# Mutating an antibody Fv against an archaeal ATP-cone protein

The target was an ATP-cone domain-containing protein from Archaea, possibly a single domain of the full protein.

Target sequence: MVKVVKRDGRVEEFIPEKIVVSVLKAGAPVDVARRIARKIECMVMDRENVTAKELTKMILSELRAVNEEWYRNWIVFDMAVKKRRTEEELK

Starting antibody Fv: VH: QVQLQQSGPRLVRPSQTLSLTCAISGDSISRVLSAWSWIRQSPSRGLEWLGRTLFGSRWLNDYAVSVKSRITVNPDTSRNQFTLQLNSVTPEDTALYYCAREGDDEDDISFDYWGQGTLVTVSS VL: QSALTQPASVSGSPGQSITISCTGTSSDVVLGFFISWYQQHPDKAPKVLLYDVSKRPSGVSSRFSGSKSGNTASLTISGLQAEDQADYHCSSLAAVDPYVFGGGTKLTVL

Predicted complex (target, then binder):
Amino acid sequence: MVKVVKRDGRVEEFIPEKIVVSVLKAGAPVDVARRIARKIECMVMDRENVTAKELTKMILSELRAVNEEWYRNWIVFDMAVKKRRTEEELK
Amino acid sequence: QVQLQQSGPRLVRPSQTLSLTCAISGDSISRVLSAWSWIRQSPSRGLEWLGRTLFGSRWLNDYAVSVKSRITVNPDTSRNQFTLQLNSVTPEDTALYYCAREGDDEDDISFDYWGQGTLVTVSS
Amino acid sequence: QSALTQPASVSGSPGQSITISCTGTSSDVVLGFFISWYQQHPDKAPKVLLYDVSKRPSGVSSRFSGSKSGNTASLTISGLQAEDQADYHCSSLAAVDPYVFGGGTKLTVL
């Protein structure tokens, strides 16, 4: 089972549906989101660990190949999520 | 407090266009990557998602396959509202129509605020 | 036809616990982890109770809990109260559309 090493050192299970939702929230249709998630799942399936930063690079590479606007939107969404996580850590 | 207030006609004749408006208070339709949807409810089909609009670098729309050829969702930033247009309606489009906002958590694709609902009857 | 199957009705007495199921069809929906539950009282809009299987938004009673096993999600209401009498809907990602709803379950409190 592939593990994801988050930027703060936490280790989580790799859940492809999280990629689907993040791409969907960037404005892409669900069939594109599922295709990207499936490709990335295949890229990492033999790994013991992947970092969140590696996954971000994989997602961005796949998005840029399909649609420049979804690529840019995903970056905006990821920055908003990081800001929310910082606020949660300060509580 | 976020509130969604719906308006529009309640009776539409077959073959005409159904048009509804959802006005937003307590939030902005152009808040980065917020998503705003239309959902309808009928006794025969239950709740059905129809479409959404989302602001990124431009307005990005997505529509349910069942209505994709007939639907348009239009945002209006100056009035902080969005509209549903459903063309060529039939009696099967009779339903209670809701607007709704998608939740903001990265793990949340639920609809956290809903309009009050508008019962639209399509009848000849 | 809904891609998510719920029982048409369930009933329970005050103080009991009840569970409402939501099962994906194998052809269109395989339930993942983005499952939401809504409560709908008569003549009211749905209200989200749970998202991401089991997460409660602020203001939702801890009497509502959620779980998933295989292709079936469950909403459990403990300590059943008269005001829990309502319709309950599940929703999830679907293959073709990003949001699909179950057919709904009418809960009667006896």

The site was mostly helical, spanning target residues E17 to R34, with a loop at G27 to P29, and a second stretch from E69 to R85. Binder residues are marked HC (heavy chain) or LC (light chain), and unmarked residues belong to the target. Numbering is sequential along each chain.

Every structure and outcome here was computed, not measured in an assay. Each mutant was compared with the parent sequence, the best design up to that point.

## HC R52->Y

The interaction made by the HC R52->Y mutant was predicted to be far weaker than that of the parent sequence. In CDR-H2, the arginine had hydrogen-bonded to the backbone of L24. Tyrosine is rigid and uncharged and may have been unable to supply that bond, although the mutant could not be placed reliably.

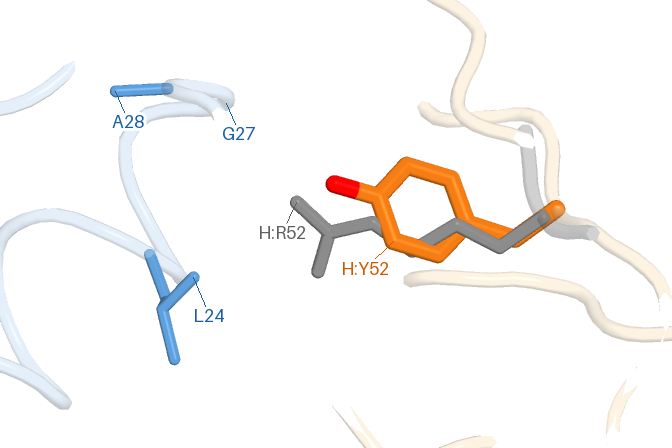
HC R52->Y is shown near L24, G27 and A28, with the old side chain gray, the new one orange and target residues blue. These views use one predicted model apiece and draw its polar contacts as dashes; some don't hold up in repeat predictions, and the text doesn't count them.

## HC G103->D

HC G103->D was an affinity-reducing mutation in the prediction. This CDR-H3 glycine had bonded through its backbone to K25, and the mutant's placement was uncertain. An acid near a lysine sounds attractive, but the loop was already rich in acids, and another may have added repulsion.

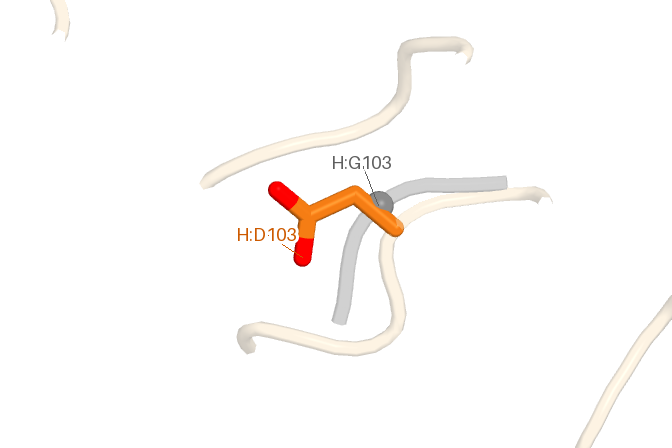
HC G103->D is shown laid onto the pose of the parent sequence.

## HC L54->W and HC L60->V

Together, HC L54->W and HC L60->V hurt predicted binding badly. In CDR-H2, HC L54 had rested on G27 in the target loop, while HC L60 only grazed that loop and the helix around W70. No dependable complex emerged. Tryptophan may have been too bulky, but neither mutation was tested alone.

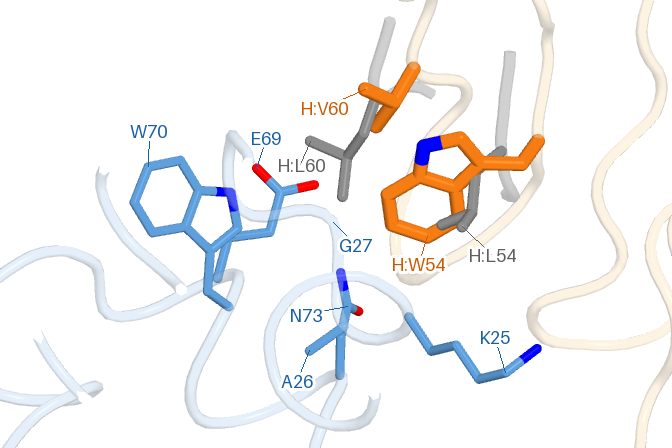
HC L54->W and HC L60->V are shown with target residues including G27, E69 and W70.

## LC F33->N

With LC F33->N, predicted binding went up sharply. The CDR-L1 phenylalanine had lain against I15 and made a backbone hydrogen bond to E17. Asparagine kept only the bond, while HC L60 gained contact with E69. A small polar residue may have suited this spot beside an acid, though the contacts hardly explained so large a gain. This mutant became the parent sequence.

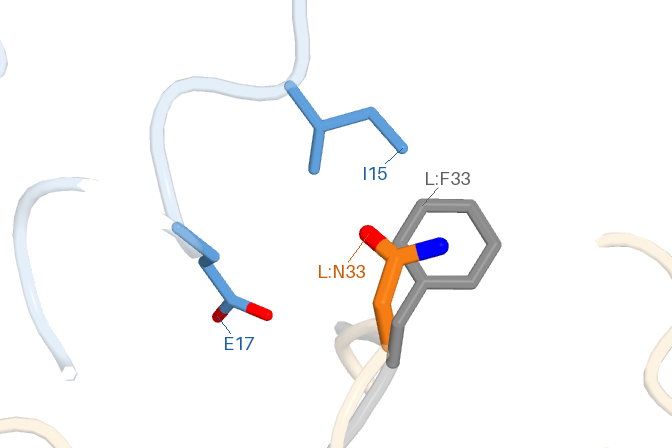
LC F33->N is shown beside I15 and E17.

## HC S57->G and HC D105->R

When HC S57->G and HC D105->R were introduced, the modelled complex was far weaker. The CDR-H2 serine had touched and hydrogen-bonded to E69, and the CDR-H3 aspartate had brushed K25. The mutant's pose was unreliable. Losing the hydroxyl, putting a positive charge near a lysine, or both could have been responsible.

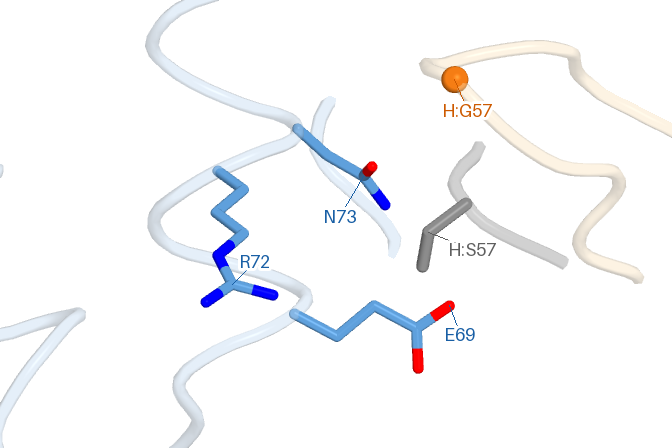
HC S57->G is shown with E69, R72 and N73.

## HC L33->V and LC L93->I

The mutant carrying HC L33->V and LC L93->I lost much of the predicted binding strength of the parent sequence. HC L33 in CDR-H1 had nestled against N73, V76 and F77, and LC L93 in CDR-L3 against E17 and V20. No trustworthy pose remained. Both replacements are hydrophobic but branch closer to the backbone, suggesting that shape mattered at one or both positions.

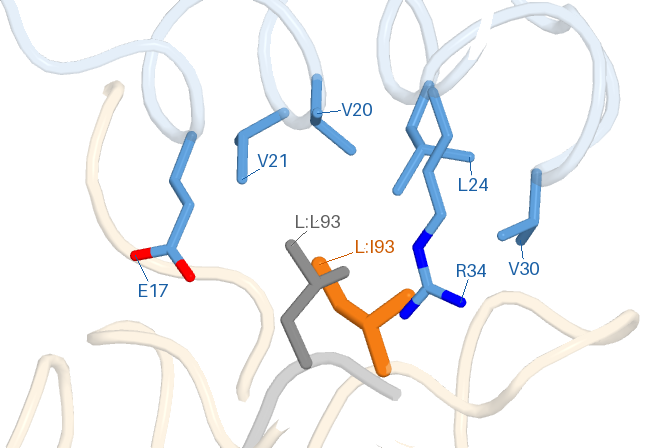
LC L93->I is shown among target residues including E17, V20 and V30.

## HC L33->S

On its own, HC L33->S greatly reduced computed affinity. Leucine had covered N73, V76 and F77, whereas the serine mutant found no convincing placement. A short polar side chain probably could not bury that largely hydrophobic helix face.

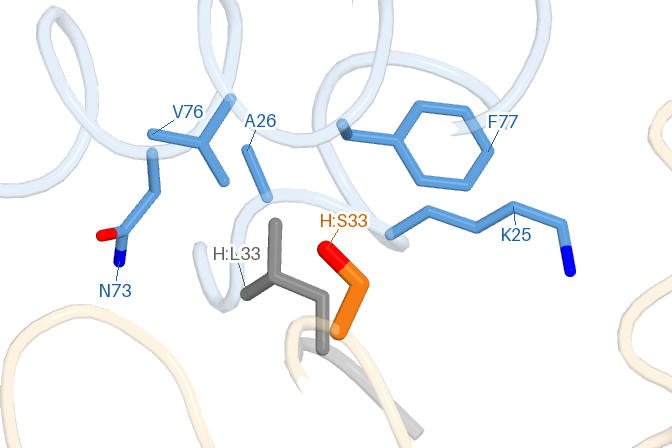
HC L33->S is laid onto the pose of the parent sequence, near N73, V76 and F77.

## HC L33->G and LC D97->E

Combining HC L33->G with LC D97->E severely hurt predicted binding. Glycine removed the side chain that had met N73, V76 and F77, while LC D97 in CDR-L3 had only skimmed V30. The new contacts were uncertain. Given the serine result, losing leucine was the likelier cause, though the glutamate may have contributed.

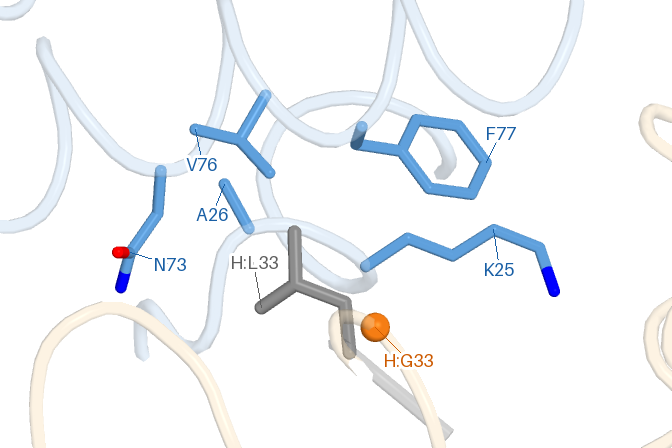
HC L33->G is laid onto the pose of the parent sequence, beside N73, V76 and F77.

## LC L93->E

With LC L93->E, predicted binding fell steeply. Leucine had leaned on E17 and V20; glutamate made no consistent target contact, and the binder adopted a different pose. A negative charge probably fitted poorly beside an acid and a hydrophobic valine.

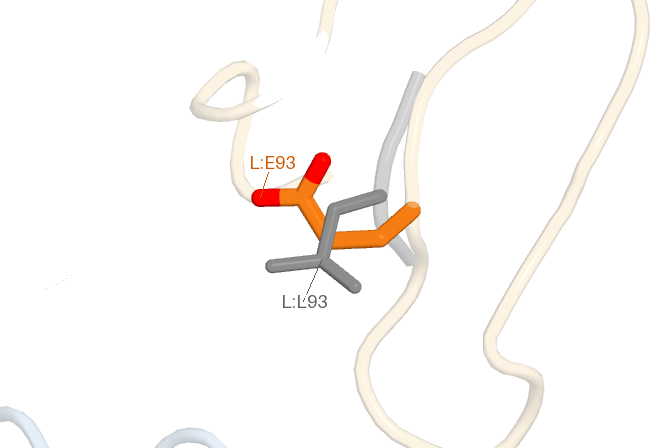
LC L93->E is shown with the earlier binder laid onto the new pose.

## HC G56->T

When HC G56->T was introduced, the predicted complex was much weaker. This CDR-H2 glycine had made only glancing contact with N73, and the mutant could not be positioned with confidence. So faint a contact explained little. The loop may have needed glycine's backbone freedom, or lacked room for threonine.

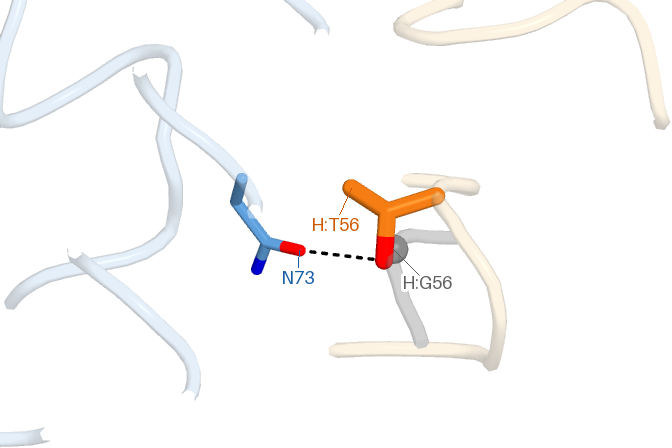
HC G56->T is shown next to N73.

## LC A94->G

The interaction made by the LC A94->G mutant gained predicted strength over the parent sequence. Both residues bonded to R34 through the CDR-L3 backbone. Neighbouring LC L93 added contacts with V30 and R34, while HC S57 stopped packing against E69. Removing the methyl group may have let the loop settle more closely. The mutation was carried forward alongside LC F33->N.

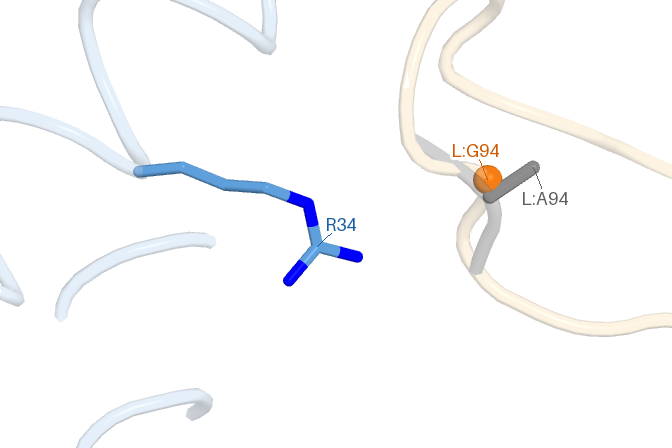
LC A94->G is shown with R34.

## HC D104->M and LC L93->E

The pairing of HC D104->M and LC L93->E was strongly affinity-reducing in the model. HC D104 in CDR-H3 had made a backbone bond to R84, and LC L93 had touched E17, V20, V30 and R34. Neither replacement held a stable contact. The pose shifted, separating HC L33 from N73 and V76 and costing HC R52 its packing against L24. LC L93->E had been very damaging alone, so methionine's share was unclear.

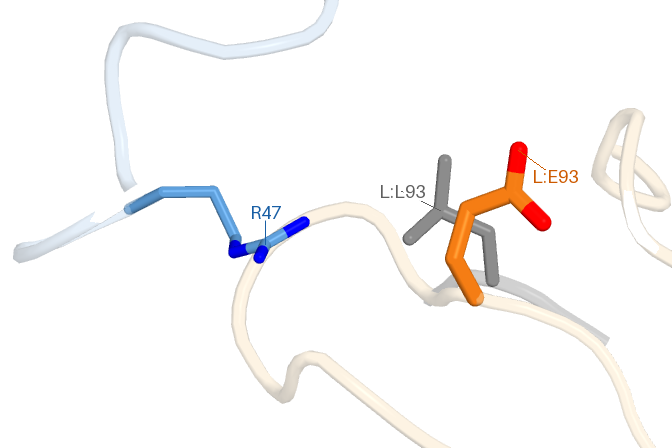
LC L93->E is shown near R47, with the earlier binder laid onto the new pose.

## HC S57->A and HC D108->L

HC S57->A with HC D108->L hurt predicted binding. Serine's hydrogen bond to E69 gave way to a bond from alanine's backbone to N73. In CDR-H3, aspartate's backbone bond to K25 dwindled to a faint touch by leucine. Packing was also lost between HC R52 and L24, HC E106 and F77, and LC L93 and V30. Either mutation could have caused this loosening.

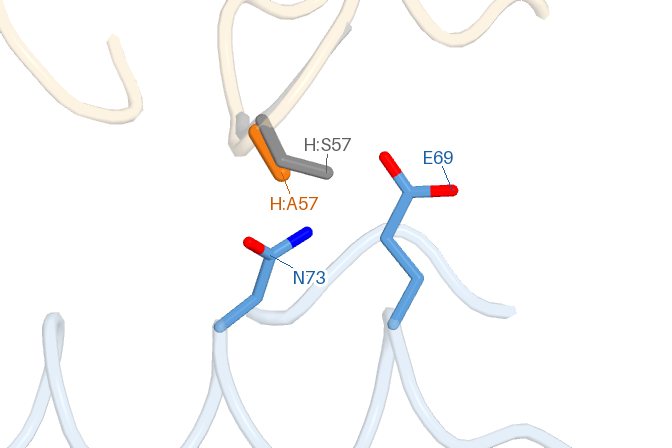
HC S57->A is shown with E69 and N73.

## LC N33->F

With the reversion LC N33->F, predicted binding went down. In this comparison both residues lay against I15 and made a backbone bond to E17, so the contacts did not explain the difference. The result nevertheless agreed with the earlier preference for asparagine.

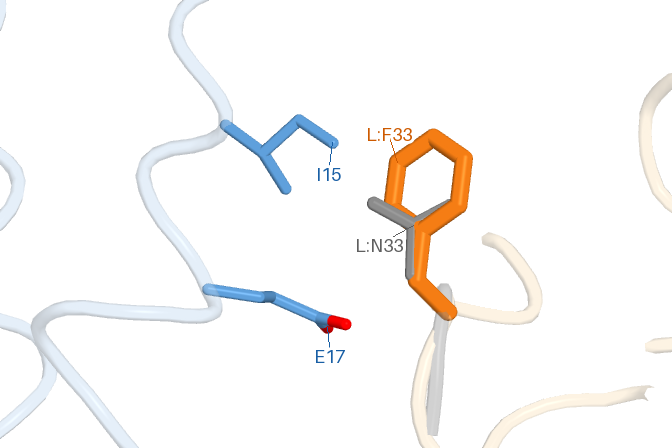
LC N33->F is shown beside I15 and E17.

## LC L31->Y

When LC L31->Y was introduced, the modelled complex was about as tight as before. Neither CDR-L1 residue consistently reached the target, which probably explained the tolerance. Elsewhere, LC L93 traded contact with V30 for V21, and LC N33 lost its bond to E17. The mutation was not kept.

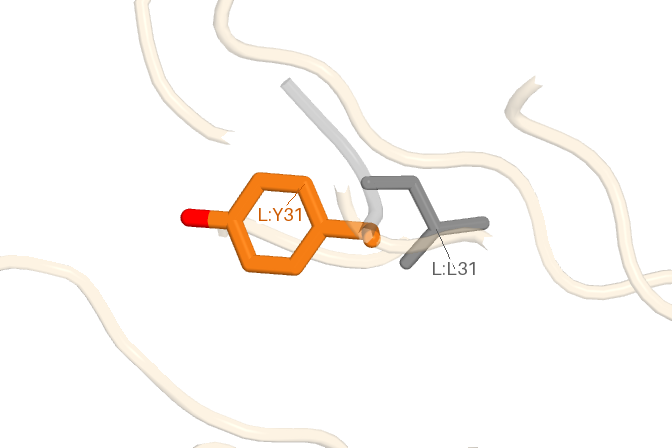
LC L31->Y is shown with no target residue close enough to draw.

## HC G103->S and LC F34->Y

The mutant carrying HC G103->S and LC F34->Y gained predicted binding strength over the parent sequence. Serine kept the backbone bond to K25, and tyrosine in CDR-L1 kept the ring's contacts with E17, K18 and V21. Each added a hydroxyl near charged residues, which may have helped, but the unchanged contacts neither explained the gain nor assigned it to one mutation. Both were carried forward.

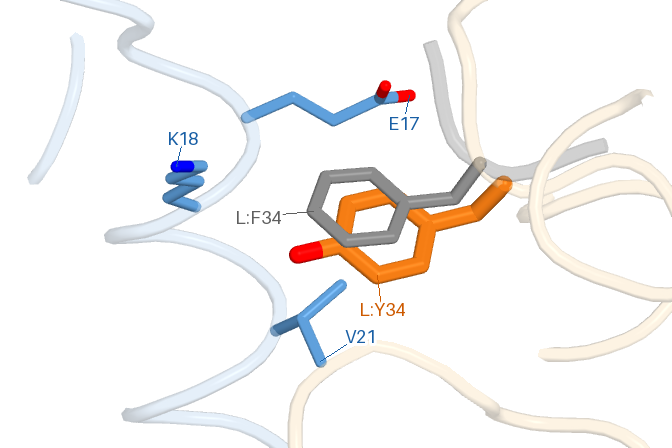
LC F34->Y is shown against E17, K18 and V21.

## HC L33->T

HC L33->T lowered the expected affinity. Threonine still met V76 and F77 but lost leucine's contact with N73. HC L60 also came away from G27, and HC E106 from F77 and V81. The shorter, more polar side chain probably filled this patch less well and gave its neighbours less support.

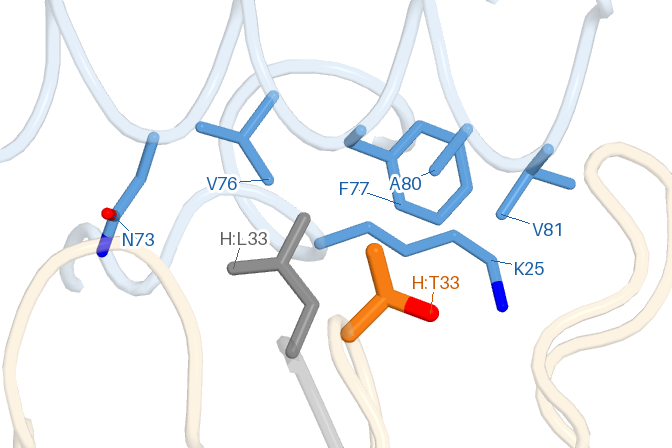
HC L33->T is shown with target residues including N73, V76, F77 and V81.

## The final design

The best design combined LC F33->N, LC F34->Y, LC A94->G and HC G103->S. It was predicted to bind far better than the start, with a confidently modelled interface.

Final sequence: VH: QVQLQQSGPRLVRPSQTLSLTCAISGDSISRVLSAWSWIRQSPSRGLEWLGRTLFGSRWLNDYAVSVKSRITVNPDTSRNQFTLQLNSVTPEDTALYYCARESDDEDDISFDYWGQGTLVTVSS VL: QSALTQPASVSGSPGQSITISCTGTSSDVVLGNYISWYQQHPDKAPKVLLYDVSKRPSGVSSRFSGSKSGNTASLTISGLQAEDQADYHCSSLGAVDPYVFGGGTKLTVL

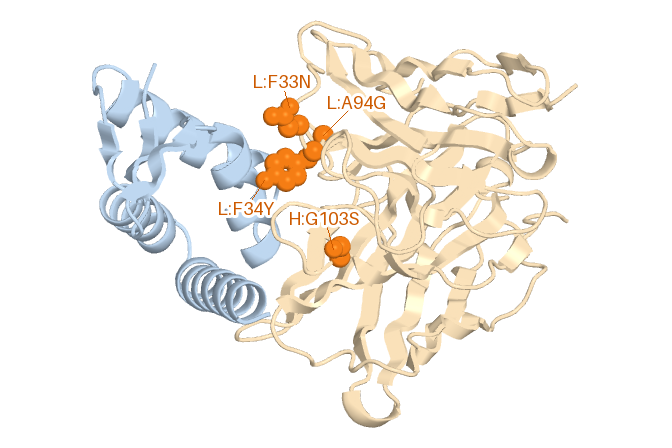
The whole final complex is shown with the target pale blue, the binder pale orange and side chains that differ from the start as orange spheres.

## What this target wanted from a binder

The predictions favored two leucine anchors: HC L33 against N73, V76 and F77, and LC L93 against E17, V20, V30 and R34. An aromatic ring at LC 34, together with HC I109, covered V21.

Charged and polar contacts accompanied this packing. In the acidic CDR-H3, HC E102 paired with K25, which also received several backbone bonds, and HC E106 paired with R84 and R85. In CDR-H2, HC R52 bonded to the L24 backbone and HC R58 paired with E69. These salt-bridging residues were never mutated, so their importance was inferred from structure alone.

The predictions also favored asparagine over phenylalanine at LC 33, glycine at LC 94 and HC 56, and HC S103 together with LC Y34. They disfavored smaller residues at HC 33, an acid at LC 93 or HC 103, and tyrosine at HC 52. The double mutants involving HC L54 or HC S57 fared worse too, though in neither case could a single position be blamed.